The target is 5-hydroxyisourate hydrolase from Propionibacteriales, an enzyme of uric acid breakdown. Its binding site consists of several β-strands and their neighboring loops, and the binder is a 79-residue miniprotein. All structures and binding effects described here come from computation, not experiment.

Target sequence: MTMSVSSRVVDATSGAPAVGVAVSLWESAAIEGEAPAEGAWTLLSQGHSQADGTVESWAVRQGIYRLVFAIGAWWAQCGMPTVYPEAVVTFSVTDPGTHCHVTLLVSPYAYTATVTTERPVE

Starting binder: NEREVYVLTIFIFAEGLNAKEMGAQLEAYKNVFEEEGISLDIYKEVAEEYAEAFEEVEDESEEWREIYEIIEEELEDLN

This is the structural model for those sequences.
């Protein structure tokens, strides 16, 4: 069964899509059940948020993943300072056939990430 | 299929936010949740996490009340 990850970035200051945010997906080399070590991450996929704020779905396997959103660079292009240079979301994908959609809402001083998971029922 | 929604993370630098900016963020959550077909019960969960963050800062009960009042007013204005 295919496992996948997609994401969406929303500018919370306006409620509009955050367009052109650089997003990367990293896979951990850590054994499941262990905390991932710094520097043990392999870049799996990367892209930019599209006009509707979405990043295309990327195929994954069971493992531990990190989505990195380059928010500081994006805010700098908008002329707005921020207290954080990036937003990093670490999560596991465990069940076969799982699709994870991560939604990130950002402002200069806050962000929130939620996930919607969808998986086959038995 | 089985579909679940949960909060992965929240980062709030409380000293950089006021009640009006907080209301704008929560309004954005409402709009996104409606677009994605997500229950507004999850929206309430996010608002409660914001309230808990402000309870650890002085005057959190007054700021919390202001945040909810602004959100309710903005929702009425959108309708």

The binder's first strand pairs with the target segment from Tyr111 to Arg119 through backbone hydrogen bonds. Its first helix lies across the target's Val10, Ala12 and Leu105 and reaches the target's Arg8. Each round alters the current lead, the best design so far, and is compared with it.

Round 1 makes the change Val32→Ile in the binder's first helix, where valine packs against the target's Val10 and Leu105. Predicted affinity falls. Isoleucine touches the same residues, so its extra carbon finds no new partner and may crowd a spot that valine already fills. The starting design remains the current lead.

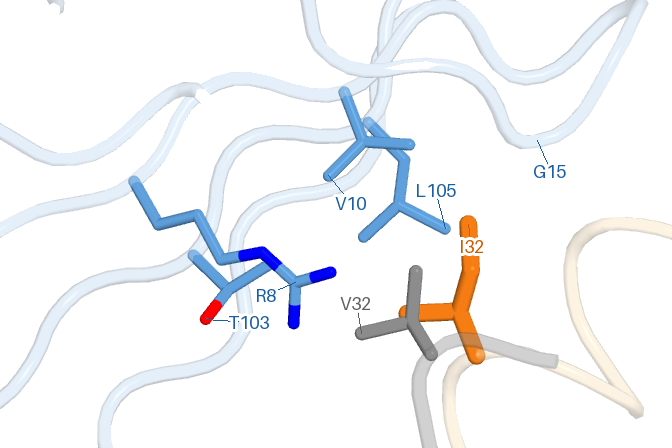
Val32→Ile near the target's Val10 and Leu105, with the old side chain in gray, the new one in orange and target residues in blue. Here and below, any dashes link polar atoms that lie close in one sampled model; the text counts only contacts that most of the models share.

Round 2 tries Arg3→Lys in the first strand, where arginine rests on the target's Thr116. The modelled interaction is about as strong as before, and the change is not kept. Lysine also rests on Thr116, suggesting that either long, positive side chain serves here.

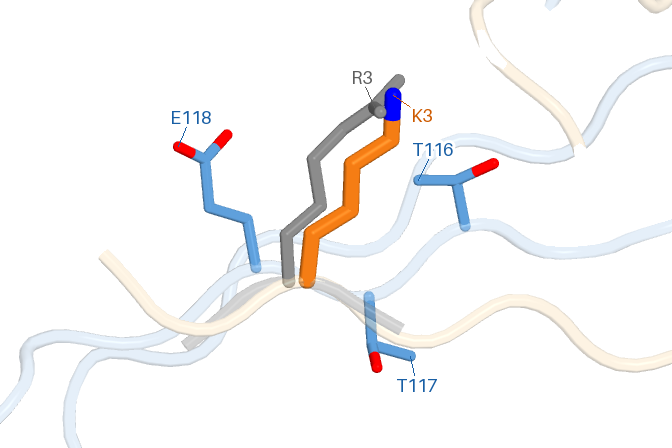
Arg3→Lys beside the target's Thr116, Thr117 and Glu118.

In round 3, Glu35→His replaces a helix residue that forms a salt bridge with the target's Arg8. The variant is predicted to bind far more weakly and is set aside. It has no reliable bound structure from which to read contacts, but histidine is shorter and mostly uncharged, so it probably cannot replace the acid's attraction to arginine.

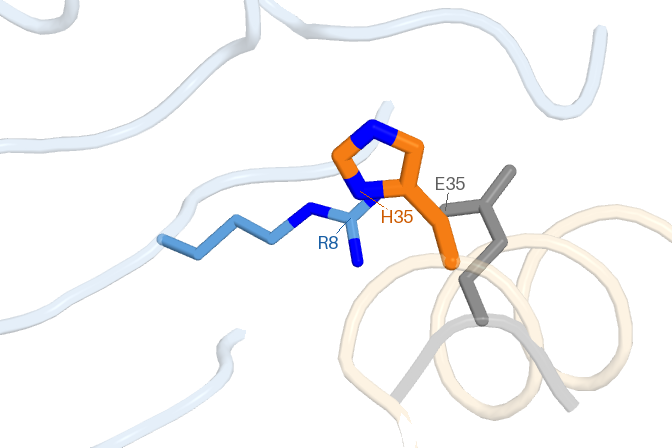
Glu35→His beside the target's Arg8, with the designs superimposed.

Round 4 returns to the binder residue lying on the target's Thr116, with Arg3→Gln. This is expected to reduce affinity, so arginine stays. Glutamine keeps that contact and both touches and hydrogen-bonds to the target's Glu118, but the binder's Val5 loses its packing on Thr116 and its Tyr29 loses a hydrogen bond to the target's Thr112. Since lysine is tolerated, a positive charge near Glu118 may matter more than a new hydrogen bond.

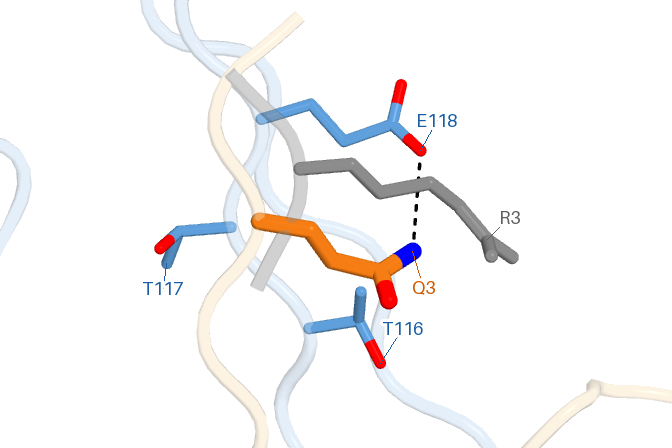
Arg3→Gln beside the target's Thr116 and Glu118.

Round 5 introduces Glu36→Gln in the first helix. The glutamate forms a salt bridge with the target's Arg8 and a hydrogen bond with its Thr103. Predicted affinity falls sharply, and the change is dropped. The complex cannot be modelled with confidence. Because glutamine has nearly the same shape and can still hydrogen-bond, the missing negative charge is the likely cause.

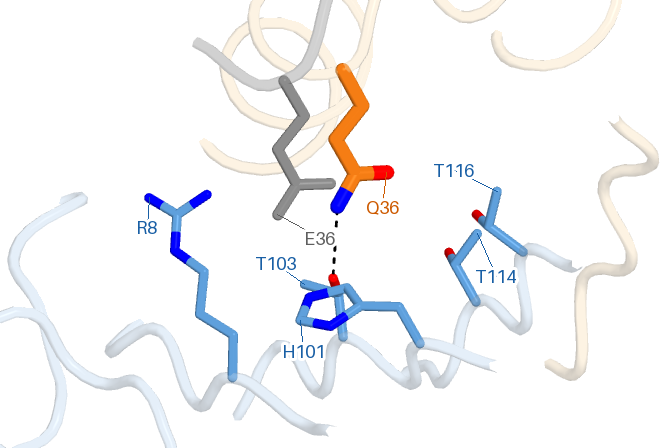
Glu36→Gln near the target's Arg8, His101 and Thr103.

Round 6 combines Asn1→Arg/Phe11→Ile. The terminal asparagine touches the target's Arg119, while the strand's phenylalanine packs on the target's Val83, Tyr84, Ala110 and Tyr111 and pairs with the Tyr111 backbone. Predicted affinity is essentially unchanged, and neither change is adopted. The new arginine adds a salt bridge to the target's Glu118 and hydrogen bonds to the backbone of its Gly97 and Glu118, whereas isoleucine retains only Ala110. Gains and losses may cancel, though the two changes cannot be separated.

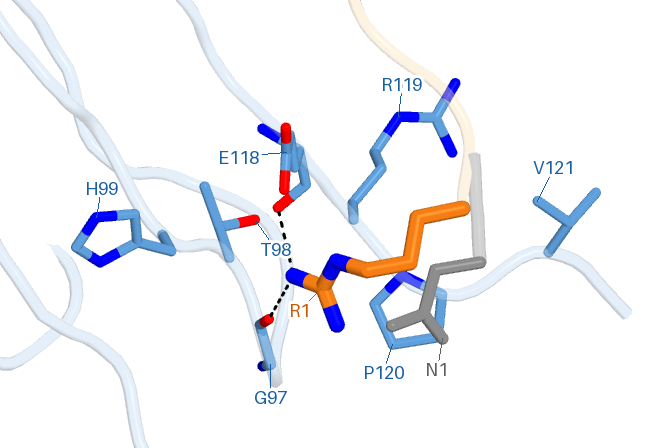
Asn1→Arg near the target's Gly97, Glu118 and Arg119.

Round 7 tests Glu2→Leu. This strand glutamate binds the target's Arg119 through both backbone pairing and a salt bridge, and packs on Arg119 and Val121. The variant is predicted to bind about equally well, so the current lead stands. Leucine gives up the salt bridge and Val121 but keeps the pairing and packing with Arg119. A salt bridge at the end of the strand apparently contributes little.

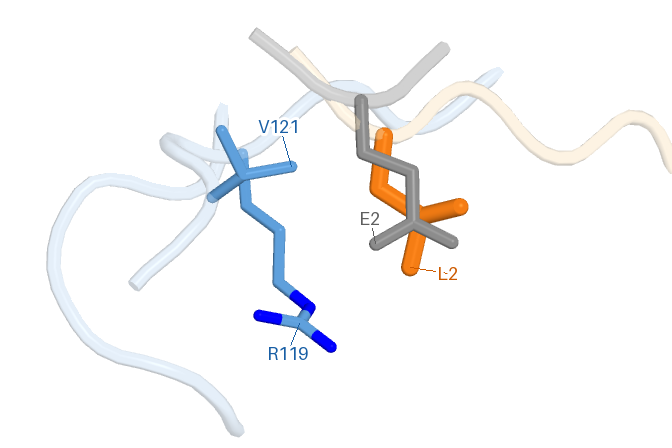
Glu2→Leu beside the target's Arg119 and Val121.

In round 8, Glu4→Gly/Ile10→Gly alters two strand positions. The glutamate pairs with the backbone of the target's Thr117, and the isoleucine packs on the target's Thr112. The modelled interaction gets weaker, and both are discarded. The first glycine still pairs with Thr117 and the second now pairs with the target's Tyr111, but the packing on Thr112 is gone. Glycine's flexibility may also make the strand harder to hold in shape.

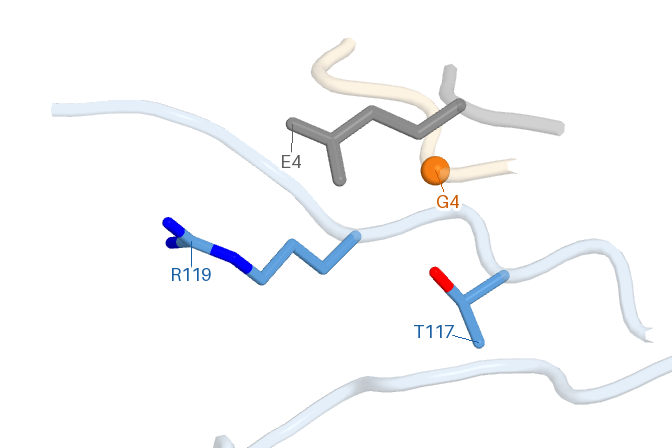
Glu4→Gly near the target's Thr117 and Arg119.

Round 9 makes the change Glu36→Arg, at the helix position that engages the target's Arg8 and Thr103. It is predicted to destabilize the complex severely and is not retained. No dependable binding arrangement emerges. Arginine removes the acid, as glutamine does, and probably adds repulsion from Arg8.

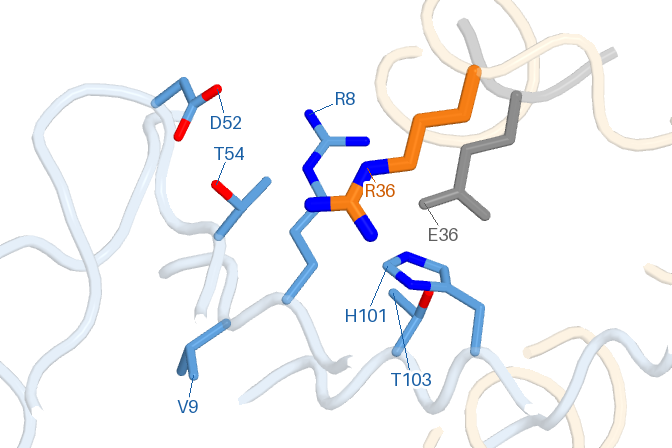
Glu36→Arg near the target's Arg8, His101 and Thr103, with the designs superimposed.

Round 10 pairs Glu2→Arg/Glu4→Asp. The first glutamate has the salt bridge to the target's Arg119, and the second pairs with the backbone of its Thr117. Predicted affinity holds steady, leaving the current lead in place. Both backbone pairings survive. The new arginine puts a like charge near Arg119, but the aspartate takes over the salt bridge, which may compensate.

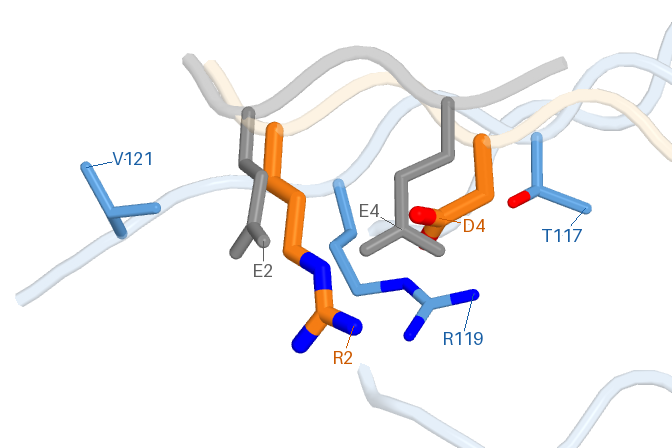
Glu2→Arg/Glu4→Asp near the target's Thr117, Arg119 and Val121.

Round 11 brings Glu4→Gln/Ile38→Leu. The glutamate pairs with the target's Thr117, and the isoleucine, in a loop after the first helix, only grazes the target's Thr116. The variant is predicted to bind more weakly and is passed over. Glutamine keeps the pairing, and leucine brushes the target's Thr114 and Thr116. Elsewhere, the binder's Tyr29 shifts its hydrogen bond from the target's Thr112 to Thr114, while its Val5 and Val32 lose contact with the target's Thr116 and Leu105, respectively. The binder seems to sit differently, and either change could be responsible.

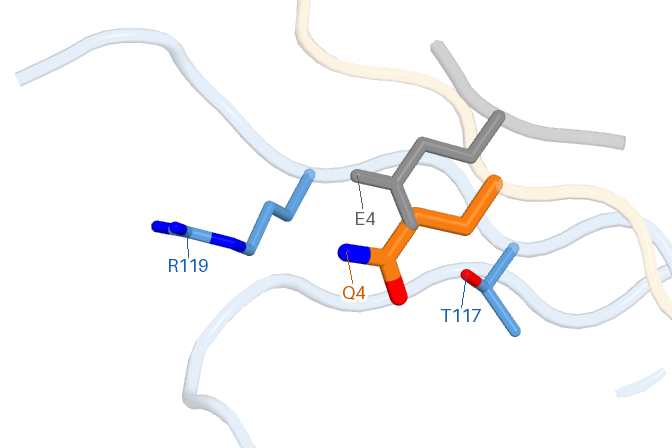
Glu4→Gln near the target's Thr117 and Arg119.

Round 12 applies Ala28→Leu/Tyr29→Asn to the first helix. Alanine sits against the target's Ala12, while tyrosine packs on the target's Leu105 and Thr112 and hydrogen-bonds to the latter. Predicted affinity drops steeply, so both original residues stay. The bound structure is too uncertain to interpret. Leucine may be too large for the alanine's place, asparagine may be too short and polar to replace the ring, or both.

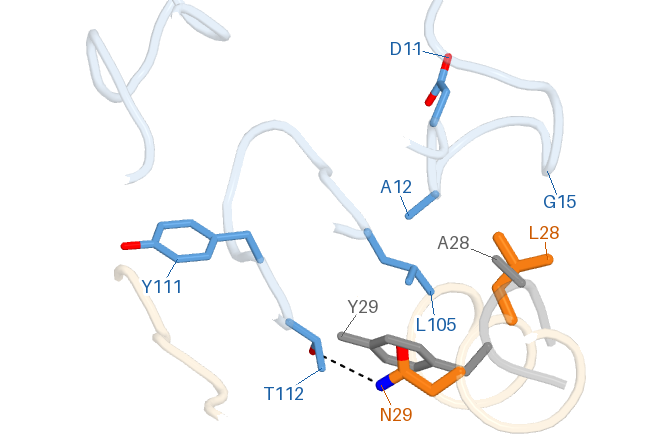
Ala28→Leu/Tyr29→Asn near the target's Ala12, Leu105 and Thr112.

Round 13 tries Val5→Phe, where the strand's valine packs on the target's Thr116. The modelled interaction gets much weaker, with no trustworthy placement of the binder, and the change is dropped. A small β-branched residue suits a strand, and a bulky ring may be harder to accommodate here.

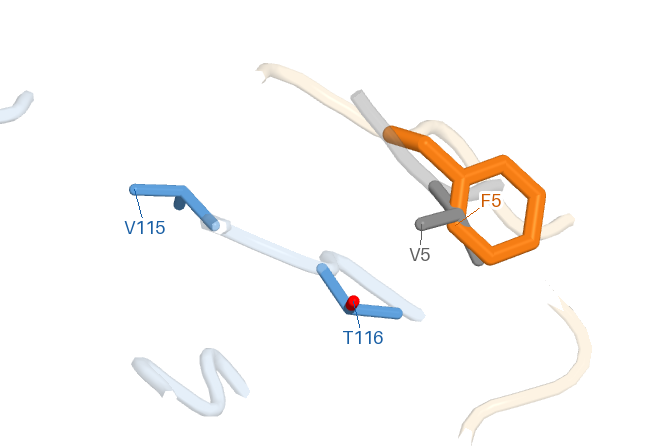
Val5→Phe beside the target's Val115 and Thr116.

Round 14 tests Val5→Phe/Leu8→Tyr. The valine again starts on the target's Thr116, while the leucine packs on the target's Val102, Ala113 and Val115 and pairs with the Ala113 backbone. Together they are expected to reduce affinity, though less than Val5→Phe alone, and are not kept. Phenylalanine now packs on Thr116, so the ring can fit in some settings. Tyrosine keeps Ala113 but trades Val102 and Val115 for the target's Val89 and a hydrogen bond to its Val88 backbone. The binder's Glu2 and Arg3 lose packing, hinting that the start of the strand is disturbed.

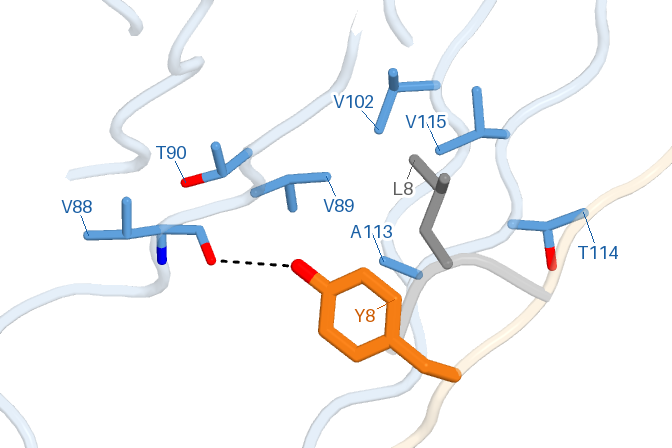
Leu8→Tyr near the target's Val88, Val89, Val102 and Ala113.

In round 15, Glu36→Lys again replaces the partner of the target's Arg8 and Thr103. The variant is predicted to bind much more weakly, yields no convincing complex and is discarded. Glutamine, arginine and lysine all fare badly here, which points to a need for negative charge.

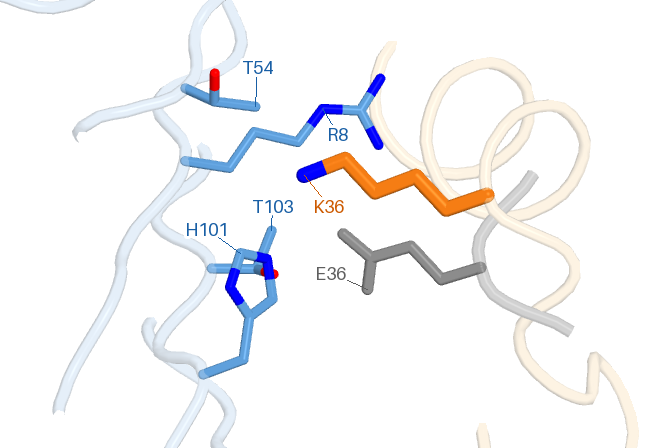
Glu36→Lys near the target's Arg8, His101 and Thr103, with the designs superimposed.

Round 16 introduces Val32→Phe, at the helix contact with the target's Val10 and Leu105. This is predicted to destabilize the complex, so valine remains. The ring keeps Leu105 but exchanges Val10 for the target's Thr103, and the binder's Glu36 and Tyr29 lose their hydrogen bonds to the target's Thr103 and Thr112. As with isoleucine, extra bulk seems to spoil a close fit.

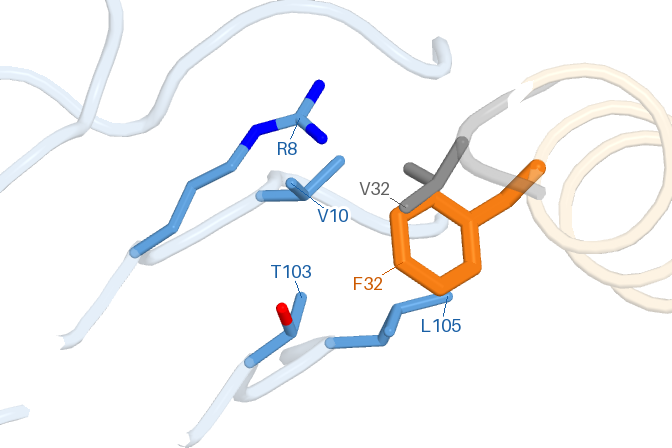
Val32→Phe near the target's Val10, Thr103 and Leu105.

Round 17 makes the change Tyr50→Ser in the second helix, where tyrosine lightly touches the target's Ala110 and Thr112. Predicted affinity falls, and the current lead is unchanged. Serine makes no lasting contact with the target. Such light contacts hardly explain the loss, so the ring may also support the binder's own fold.

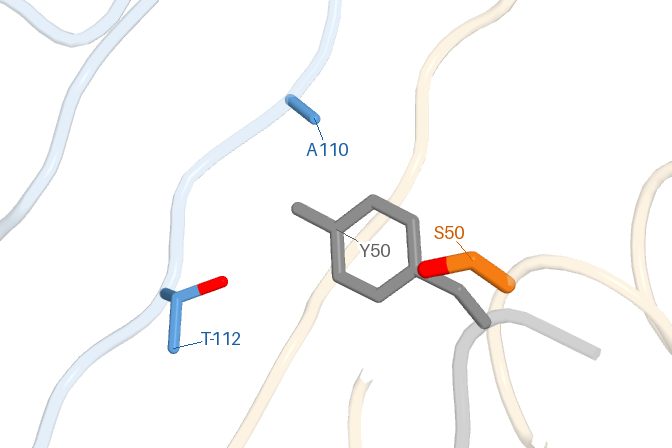
Tyr50→Ser near the target's Ala110 and Thr112.

Round 18 combines Leu8→Lys/Leu17→Glu. The strand leucine packs on the target's Val102, Ala113 and Val115 and pairs with Ala113, and the loop leucine touches the target's Tyr109. The variant is predicted to bind more tightly and becomes the current lead. Lysine keeps only the backbone pairing, and glutamate still packs on Tyr109, so these contacts do not explain the gain. The strand also settles differently: the binder's Ile10 now pairs with the target's Tyr111, as its Phe11 does in the starting design. That realignment may help, but neither change can be credited alone.

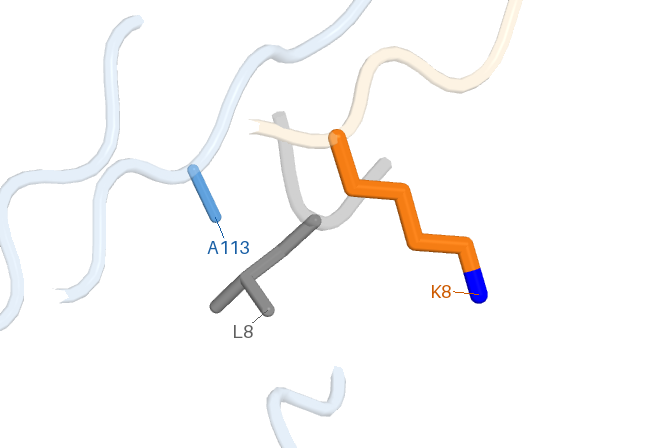
Leu8→Lys beside the target's Ala113, with the designs superimposed.

Round 19 tries Ile10→Val on this new lead, in which the strand isoleucine packs on the target's Tyr111 and pairs with its backbone. Predicted affinity rises, and the change is carried forward. Valine keeps both interactions, so the contacts offer no clear reason. It may preserve the β-branching that favors a strand while fitting more easily beside the ring.

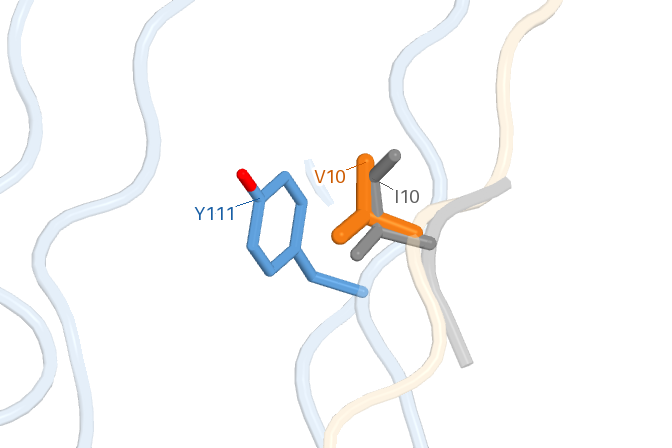
Ile10→Val beside the target's Tyr111.

The best design overall carries Leu8→Lys/Ile10→Val/Leu17→Glu. It is predicted to bind far more tightly than the starting binder, and its interface is modelled with confidence.

Final binder: NEREVYVKTVFIFAEGENAKEMGAQLEAYKNVFEEEGISLDIYKEVAEEYAEAFEEVEDESEEWREIYEIIEEELEDLN

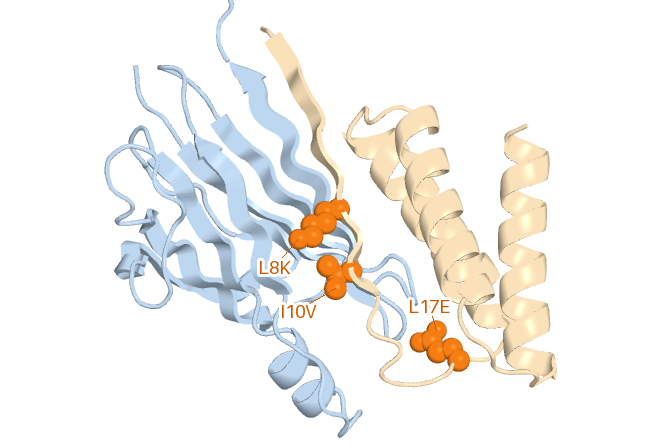
The final complex, with the target in pale blue, the binder in pale orange and the side chains that differ from the start as orange spheres.

The predictions favor a binder that extends the target's sheet. In the final design, binder positions 2, 4, 6, 8 and 10 pair with the backbone of the target's Arg119, Thr117, Val115, Ala113 and Tyr111, and positions 12 to 14 continue along its Tyr109 and Pro108. Valine is favored at binder positions 5 and 10, and lysine at 8 together with glutamate at 17. The target's Tyr109 is also covered by the binder's Ile12, Met22, Phe54 and Ile67, although these go untested. Positions 1 to 3 are more permissive, with a long, positive side chain preferred at 3.

On the first helix, the predictions most clearly favor acids at binder positions 35 and 36, facing the target's Arg8. They also favor a compact valine at 32 against the target's Val10 and Leu105, and keeping Ala28 with Tyr29 over the target's Ala12, Leu105 and Thr112. In the second helix, tyrosine is preferred to serine at 50. They argue against neutral or positive replacements for those acids, added bulk at 5 or 32, and the pair of glycines in the pairing strand.